# Questions for an antibody facing a DUF7344 domain

The target is the DUF7344 domain-containing protein from Halostella.

Target sequence: MTVTVGDPNDVFCALSDARRRHVLYYLLEHDDASLDELADVISGWLTVGRGMTTTPHRRNRIRTDLHHVHLPMLADFGFLEYDWESHHVELRDLSDEIHKLLDESLSVERARTTETPSPLRSQGG

Starting antibody Fv, heavy (VH) and light (VL) chains, each numbered sequentially from its own first residue: VH: EVQLVESGGGLVQPGGSLRLSCAASGFTFSYDSFHWVRQAPGKGLEWVARILLPTLRRNYADSVKGRFTISADTSKNTAYLQMNSLRAEDTAVYYCARINYGEDAVGLHYWGQGTLVTVSS VL: DIQMTQSPSSLSASVGDRVTITCRASQDIYNELAWYQQKPGKAPKLLIYSADELLSGVPSRFSGSGSGTDFTLTISSLQPEDFATYYCQQFEGLISTFGQGTKVEIK

Computed backbone of the complex, before any changes:
Amino acid sequence: MTVTVGDPNDVFCALSDARRRHVLYYLLEHDDASLDELADVISGWLTVGRGMTTTPHRRNRIRTDLHHVHLPMLADFGFLEYDWESHHVELRDLSDEIHKLLDESLSVERARTTETPSPLRSQGG
Amino acid sequence: EVQLVESGGGLVQPGGSLRLSCAASGFTFSYDSFHWVRQAPGKGLEWVARILLPTLRRNYADSVKGRFTISADTSKNTAYLQMNSLRAEDTAVYYCARINYGEDAVGLHYWGQGTLVTVSS
Amino acid sequence: DIQMTQSPSSLSASVGDRVTITCRASQDIYNELAWYQQKPGKAPKLLIYSADELLSGVPSRFSGSGSGTDFTLTISSLQPEDFATYYCQQFEGLISTFGQGTKVEIK
């Protein structure tokens, strides 16, 4: 039986944070991951996609936020299952509507990363 | 100013029930959790339960699972601990405490004054 | 459940002494550890979060270190107001747990 995300407010709350979106993008391709894999995914996104240096402290904070906030929130909203003890994360079966929304969100993200900012200013906002 | 105020403690007989309240003020409602921590007379701290806001996910220590229920009313910024089937070993000062994940990721930064629960015949 | 073993259970020290308290977790808890100070009749007070992060307003003589399973709270120069009981707490597990406490007493 597929557990569907039912409340639109929960969907938009889930998608309002880039870290949560990148978790979902990764799981759409891989179905499962560990907490540490996802911390690395977010760290990689910050380094490559946002130009931010990821220090050991920043990586530890990313892991802590995933463990205590983002993964539990996504689990409670019905997007994934998160086993606190094993740190295993597994994507749930998502409705066609949610899957389409995530695909569009990813498309927007990719369009942003292909833009080259001018030497004199960052890309538009 | 951030404040947590517990209430509802008292004397109750074994097998009885009691409901504790924790009223919070001065918090930005966001990604928070309420925790209950107890301390029996002359003993150390024991974590009891948490409720994660806004999803209301709840977790309990094994010693109270099935007997205690944590809940929250987010419109009142208040958490509750319903304690049923009370036993003498539940006698303790019960503290409400809170994490604001936007500030202090791992640690109970905010504490109430505690409320005493005594379970005796 | 993750067991937290604190040592020593008590110690006696003089003002100005360097004090070290340790916590050991029964399994890897990464940096998911906090340190608290508690005085008689009072609620605990957070000192250190995320193993080594000093809470704003806590004196710099307090410091935390460690990761994984072994953690240390250090008071570099003990002050009269530091005589209290200290607790560690892990947040890695679904069920959070405290150490048994360390009572720091005068001499």

Every structure and every outcome described here is a model's prediction; none is an experimental measurement.

## 1. Heavy G102D

What happens when Gly102, in CDR-H3 of the heavy chain, becomes an aspartate beside the target's Arg61?

The mutation is predicted to be neutral, so the starting design remains the best design so far. Gly102 only grazes Arg61, while Asp102 forms a hydrogen bond to it through its own backbone. The new acidic side chain makes no salt bridge with this basic neighbor, which may be why the added charge brings no gain. Nearby, heavy Thr55 and Arg57 lose packing against the target's Asp76.

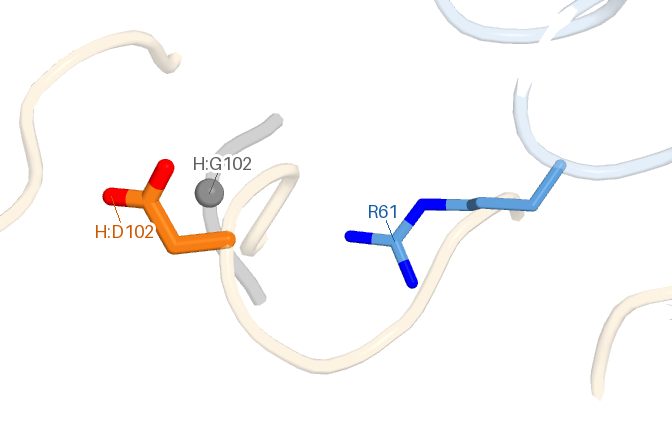
Heavy G102D, with the old side chain in gray, the new one in orange and the target's Arg61 in blue. Dashes in these pictures mark polar contacts in a single prediction; the text counts only contacts that most of the models share.

## 2. Heavy Y31Q

Can a smaller, polar glutamine replace Tyr31 in CDR-H1 of the heavy chain?

In the model it can, with little consequence: binding is predicted to be about the same, and Tyr31 stays. The tyrosine hydrogen-bonds to the target's Arg20 and lies against Val69 and Met73. Gln31 merely comes near Asp17, Arg20 and His70. Losing an aromatic ring and its contacts would normally look costly, and the contacts don't explain why it isn't here.

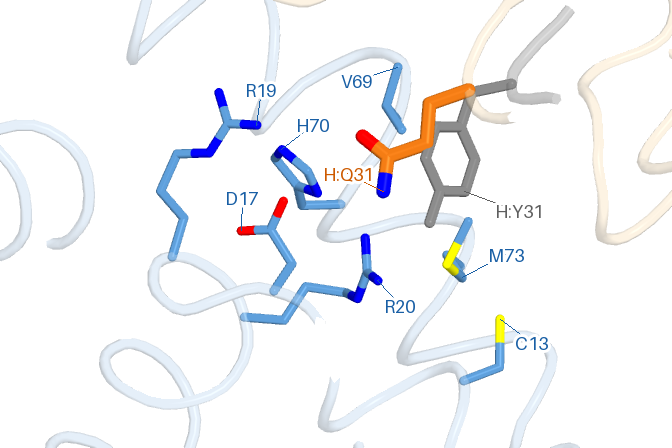
Heavy Y31Q, drawn with the target's Cys13, Asp17, Arg19, Arg20, Val69, His70 and Met73.

## 3. Light F91L

In CDR-L3 of the light chain, what does trading the aromatic Phe91 for the smaller, aliphatic Leu do?

This one is predicted to improve binding, and Leu91 is carried forward into the best design so far. Phe91 sits close to the target's His67, His68 and Trp84 without settling firmly on any of them. With leucine, the backbone at position 91 hydrogen-bonds to His68. A smaller side chain may let the loop sit closer, though that is an inference. Heavy Arg57 loses its packing on Asp76, so not every change is a gain.

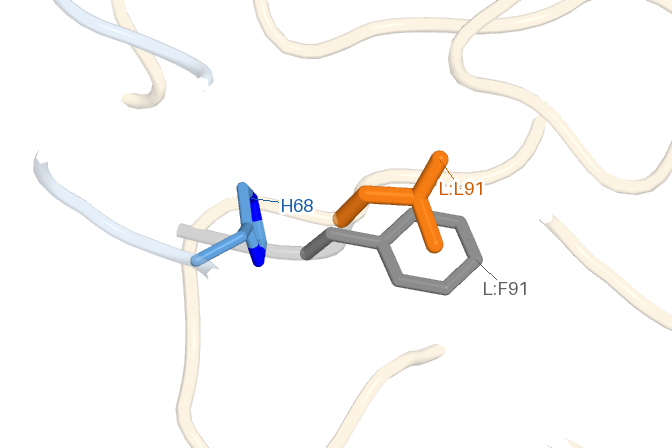
Light F91L, drawn with the target's His68.

## 4. Light G93S

Two residues along the same light-chain loop, does Gly93 tolerate a serine?

Not in this round: the design is predicted to bind worse, and Gly93 is kept. Both glycine and serine make only slight contact with the target's Trp84, and the neighboring light Glu92 even gains a hydrogen bond to His67. The listed contacts therefore don't account for the loss.

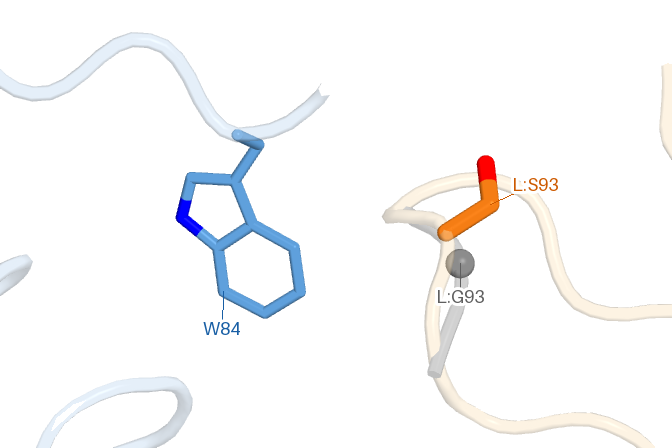
Light G93S, drawn with the target's Trp84.

## 5. Heavy L52F

What if Leu52, in CDR-H2 of the heavy chain, becomes the larger, aromatic Phe?

The exchange is predicted to be beneficial, and Phe52 joins the best design so far. Leu52 only skims the target's His68 and Pro72, whereas Phe52 rests against Val69 and Met73. The likely reason is that a bigger hydrophobic side chain covers more of this greasy patch. The gain comes despite losses elsewhere: light Glu32 gives up its salt bridge with Arg63 and its hydrogen bond to Thr64, though it now packs against His68.

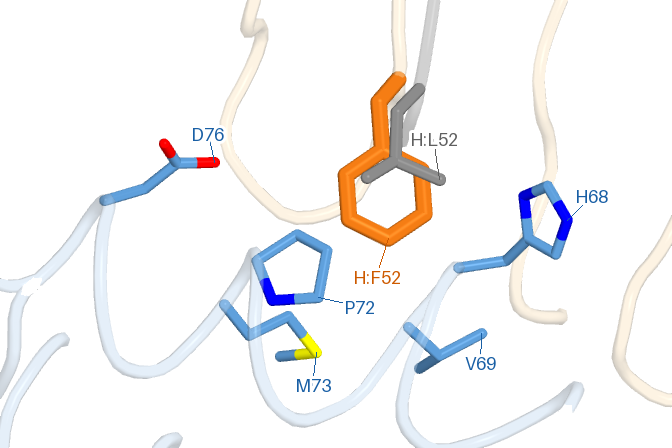
Heavy L52F, drawn with the target's His68, Val69, Pro72, Met73 and Asp76.

## 6. Light G93S

Does serine at light position 93 fare differently now that heavy Phe52 is in place?

Somewhat: the same mutation is now predicted to be neutral, and glycine stays. Ser93 holds no steady contact with the target, so it offers nothing obvious to replace Gly93's faint touch on Trp84. Why the earlier penalty fades is not clear from the contacts.

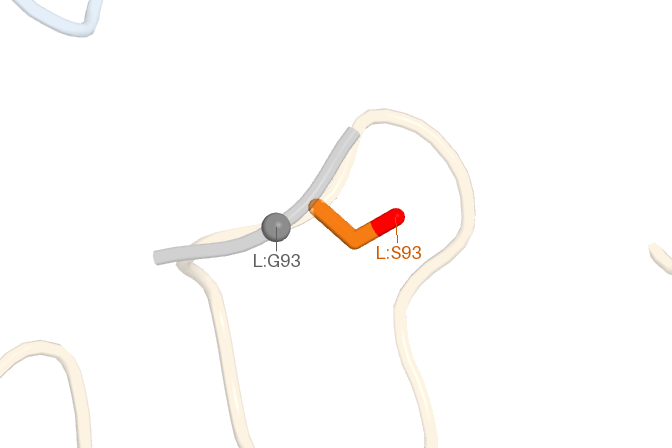
Light G93S in the design carrying heavy Phe52, with no target residue close enough to be drawn.

## 7. Heavy P54V

Would valine serve as well as Pro54 in CDR-H2 of the heavy chain?

About equally well, by prediction, so Pro54 is retained. Both residues lean on the target's Met73. They are similarly small and hydrophobic, which probably explains the even result. A few contacts appear elsewhere, including heavy Arg57 against Pro72, without a predicted benefit.

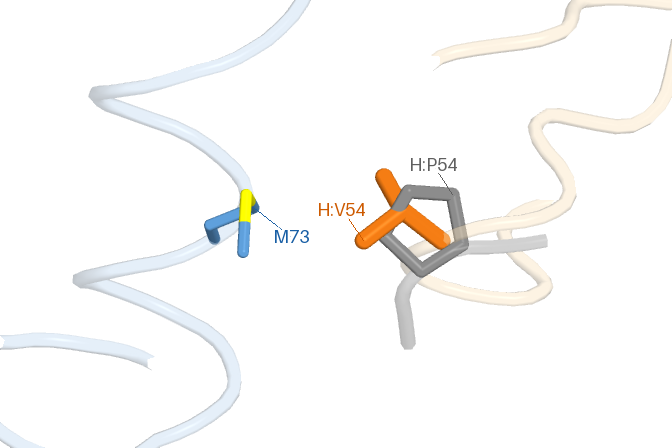
Heavy P54V, drawn with the target's Met73.

## 8. Light E53R

What follows from reversing the charge at light Glu53, in CDR-L2, near the target's His57?

Very little: the mutation is predicted to be neutral and is not adopted. Glu53 hydrogen-bonds to His57, while Arg53 packs against the same histidine. One contact seems to stand in for the other. Light Glu32 also regains its salt bridge with Arg63, yet the design is not predicted to bind better.

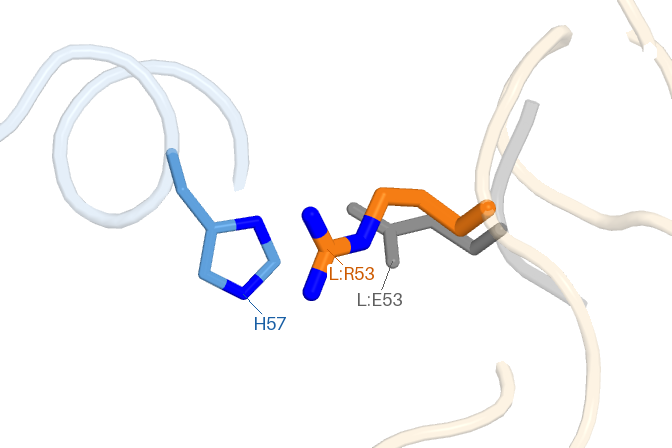
Light E53R, drawn with the target's His57.

## 9. Heavy D104A

Does the acidic side chain of heavy Asp104, in CDR-H3, matter beside the target's Arg61?

Apparently not much, since its removal is predicted to leave binding unchanged. Asp104 remains in the best design so far. Its hydrogen bond to Arg61 comes from its backbone, not from the charged side chain. Ala104 loses that bond and only brushes Arg61, so this contact may contribute little.

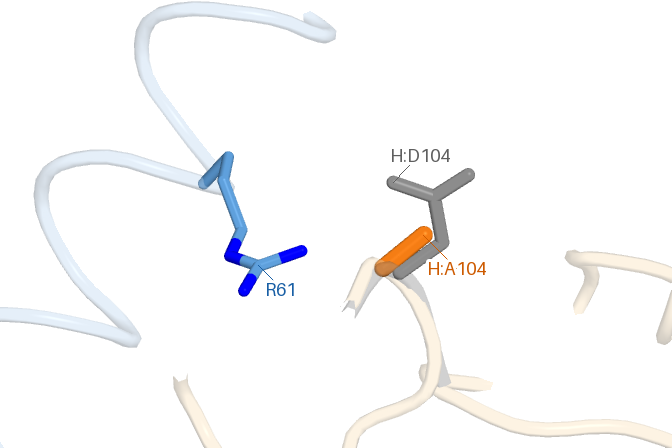
Heavy D104A, drawn with the target's Arg61.

## 10. Light G93R

If serine adds little at light position 93, can a long, positively charged arginine do more?

The prediction is again neutral, and Gly93 holds its place. Arg93 does reach a partner, packing against the target's Glu85 and forming a salt bridge with it. Opposite charges make this contact sensible, but a salt bridge at an exposed site may repay little more than the cost of pulling both groups out of water.

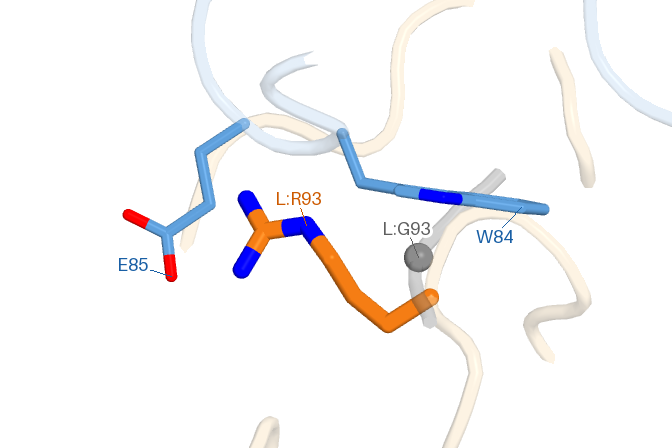
Light G93R, drawn with the target's Trp84 and Glu85.

## 11. Heavy T55R

What does a bulky, charged arginine do in place of heavy Thr55, in the middle of the CDR-H2 contacts?

It is predicted to impair binding severely, and Thr55 stays. The threonine packs on the target's Met73, Asp76 and Phe77 and hydrogen-bonds to Asp76. Arg55 keeps the packing on Asp76 and Phe77 and gains a salt bridge with Asp10, but loses Met73. Heavy Phe52 also loses both Val69 and Met73. Arginine's size and charge probably disturb this hydrophobic patch more than the new salt bridge can repay.

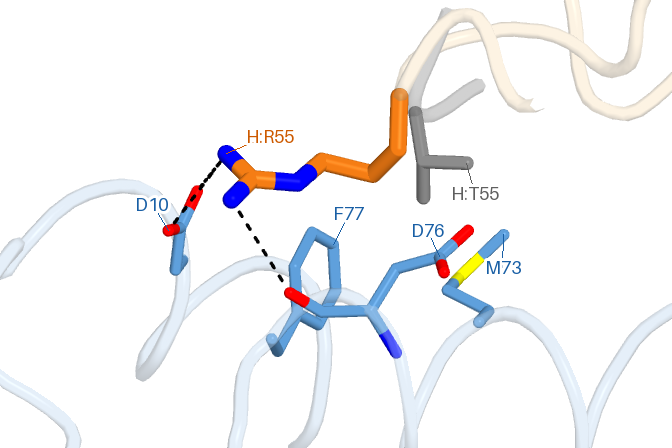
Heavy T55R, drawn with the target's Asp10, Met73, Asp76 and Phe77.

## 12. Light E92D

Can light Glu92, in CDR-L3, be shortened to aspartate while keeping its negative charge?

Yes, with a neutral prediction, though glutamate remains in the best design so far. Asp92 preserves the hydrogen bonds to the target's His67 and His87, including one to His67 from its backbone. It loses the packing on His67, as expected of a shorter side chain. The shared acidic group probably explains why so little changes.

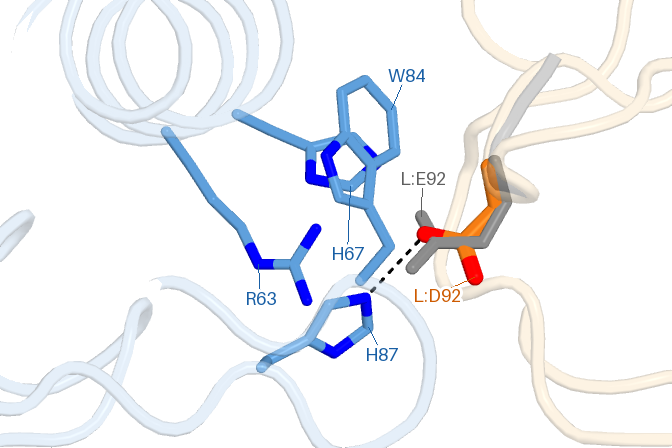
Light E92D, drawn with the target's Arg63, His67, Trp84 and His87.

## 13. Light L94P

What does proline do in place of light Leu94, where CDR-L3 meets the target's Trp84?

It is predicted to make the design bind better, and Pro94 is carried forward. Leucine and proline both pack on Trp84, but with proline, light Ile2 and Glu92 do so too. Heavy Phe52 also reaches Pro72, while light Glu53 loses its hydrogen bond to His57. Proline's rigidity may steady the loop against the tryptophan.

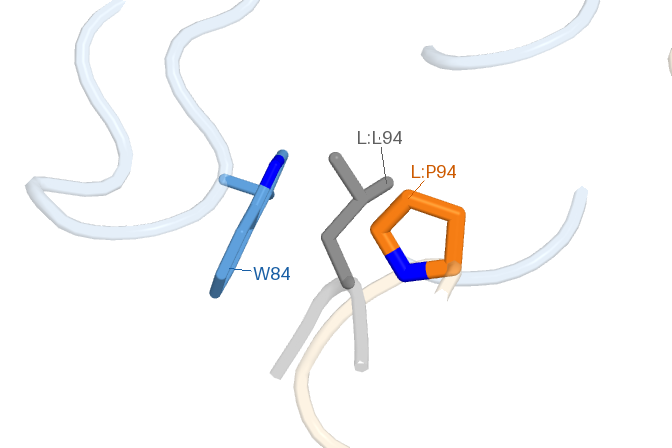
Light L94P, drawn with the target's Trp84.

## 14. Light G93S

With Pro94 next door, does serine at light position 93 finally help?

It is predicted to make no real difference, so Gly93 stays. Ser93 now packs on the target's Trp84, but heavy Phe52 loses its contact with Pro72. The small gain and the small loss may offset each other.

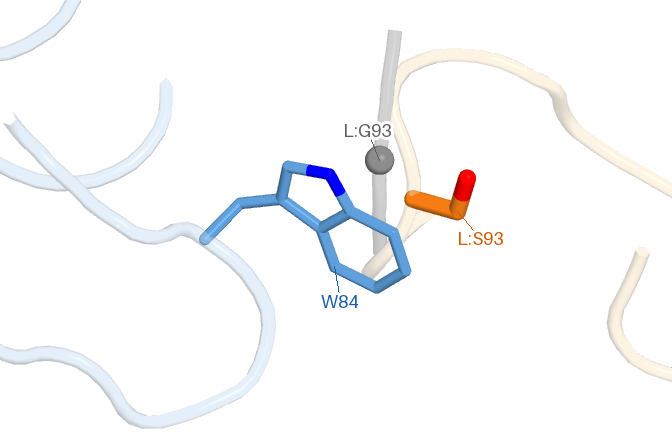
Light G93S in the design carrying light Pro94, drawn with the target's Trp84.

## 15. Light Q27R

Is a charged arginine a better partner for the target's Glu85 than light Gln27, in CDR-L1?

No better and no worse, according to the prediction, and Gln27 is kept. Its hydrogen bond to Glu85 gives way to packing and a salt bridge from Arg27. Meanwhile light Ile2 and Glu92 lose their packing on Trp84, which may cancel the benefit of the opposite charge.

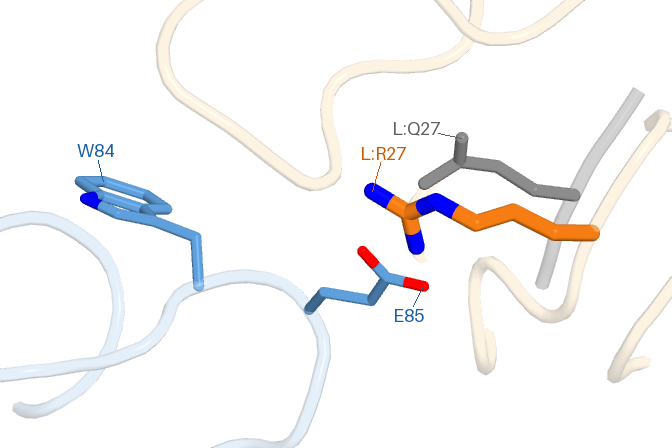
Light Q27R, drawn with the target's Trp84 and Glu85.

## Where does the design end up, and what does this target want?

The overall best is the design from round 13, with light F91L, heavy L52F and light L94P. It is predicted to bind far better than the start, and its modelled interface is confident.

Final heavy and light chains: VH: EVQLVESGGGLVQPGGSLRLSCAASGFTFSYDSFHWVRQAPGKGLEWVARIFLPTLRRNYADSVKGRFTISADTSKNTAYLQMNSLRAEDTAVYYCARINYGEDAVGLHYWGQGTLVTVSS VL: DIQMTQSPSSLSASVGDRVTITCRASQDIYNELAWYQQKPGKAPKLLIYSADELLSGVPSRFSGSGSGTDFTLTISSLQPEDFATYYCQQLEGPISTFGQGTKVEIK

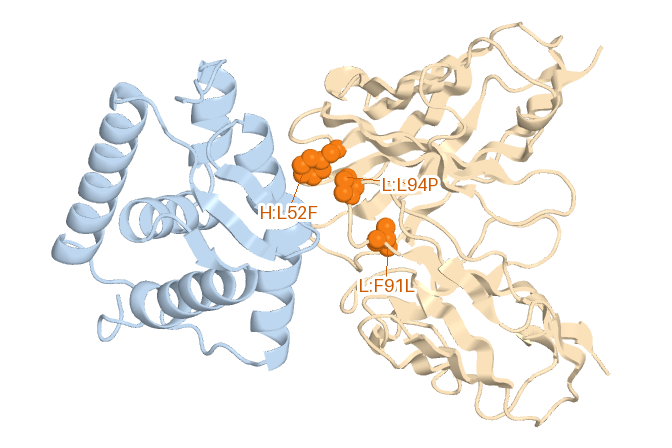
The whole final complex, with the target in pale blue, the binder in pale orange and the side chains that differ from the start as orange spheres.

The predictions favor a hydrophobic heavy-chain surface over the target's Val69, Pro72 and Met73. At heavy position 52, large aromatic Phe is preferred to Leu. Position 54 accepts either Pro or Val. At position 55, compact, polar Thr is strongly favored over Arg, so bulk and charge are best avoided there.

On the light chain, Leu is favored over Phe at position 91, and Pro over Leu at position 94, against Trp84. Position 92 suits an acidic side chain, Glu or Asp, near His67 and His87. Gly is the safe choice at position 93: Ser is predicted to be worse once and neutral twice, and Arg neutral.

New charged contacts deserve caution. Arg at light position 27 or 93 gains a salt bridge with Glu85 without a predicted improvement. Nor does every lost contact matter: heavy Y31Q and D104A are both predicted to be neutral. Each was tried only once, in a different version of the design, so that tolerance may not hold in the final one.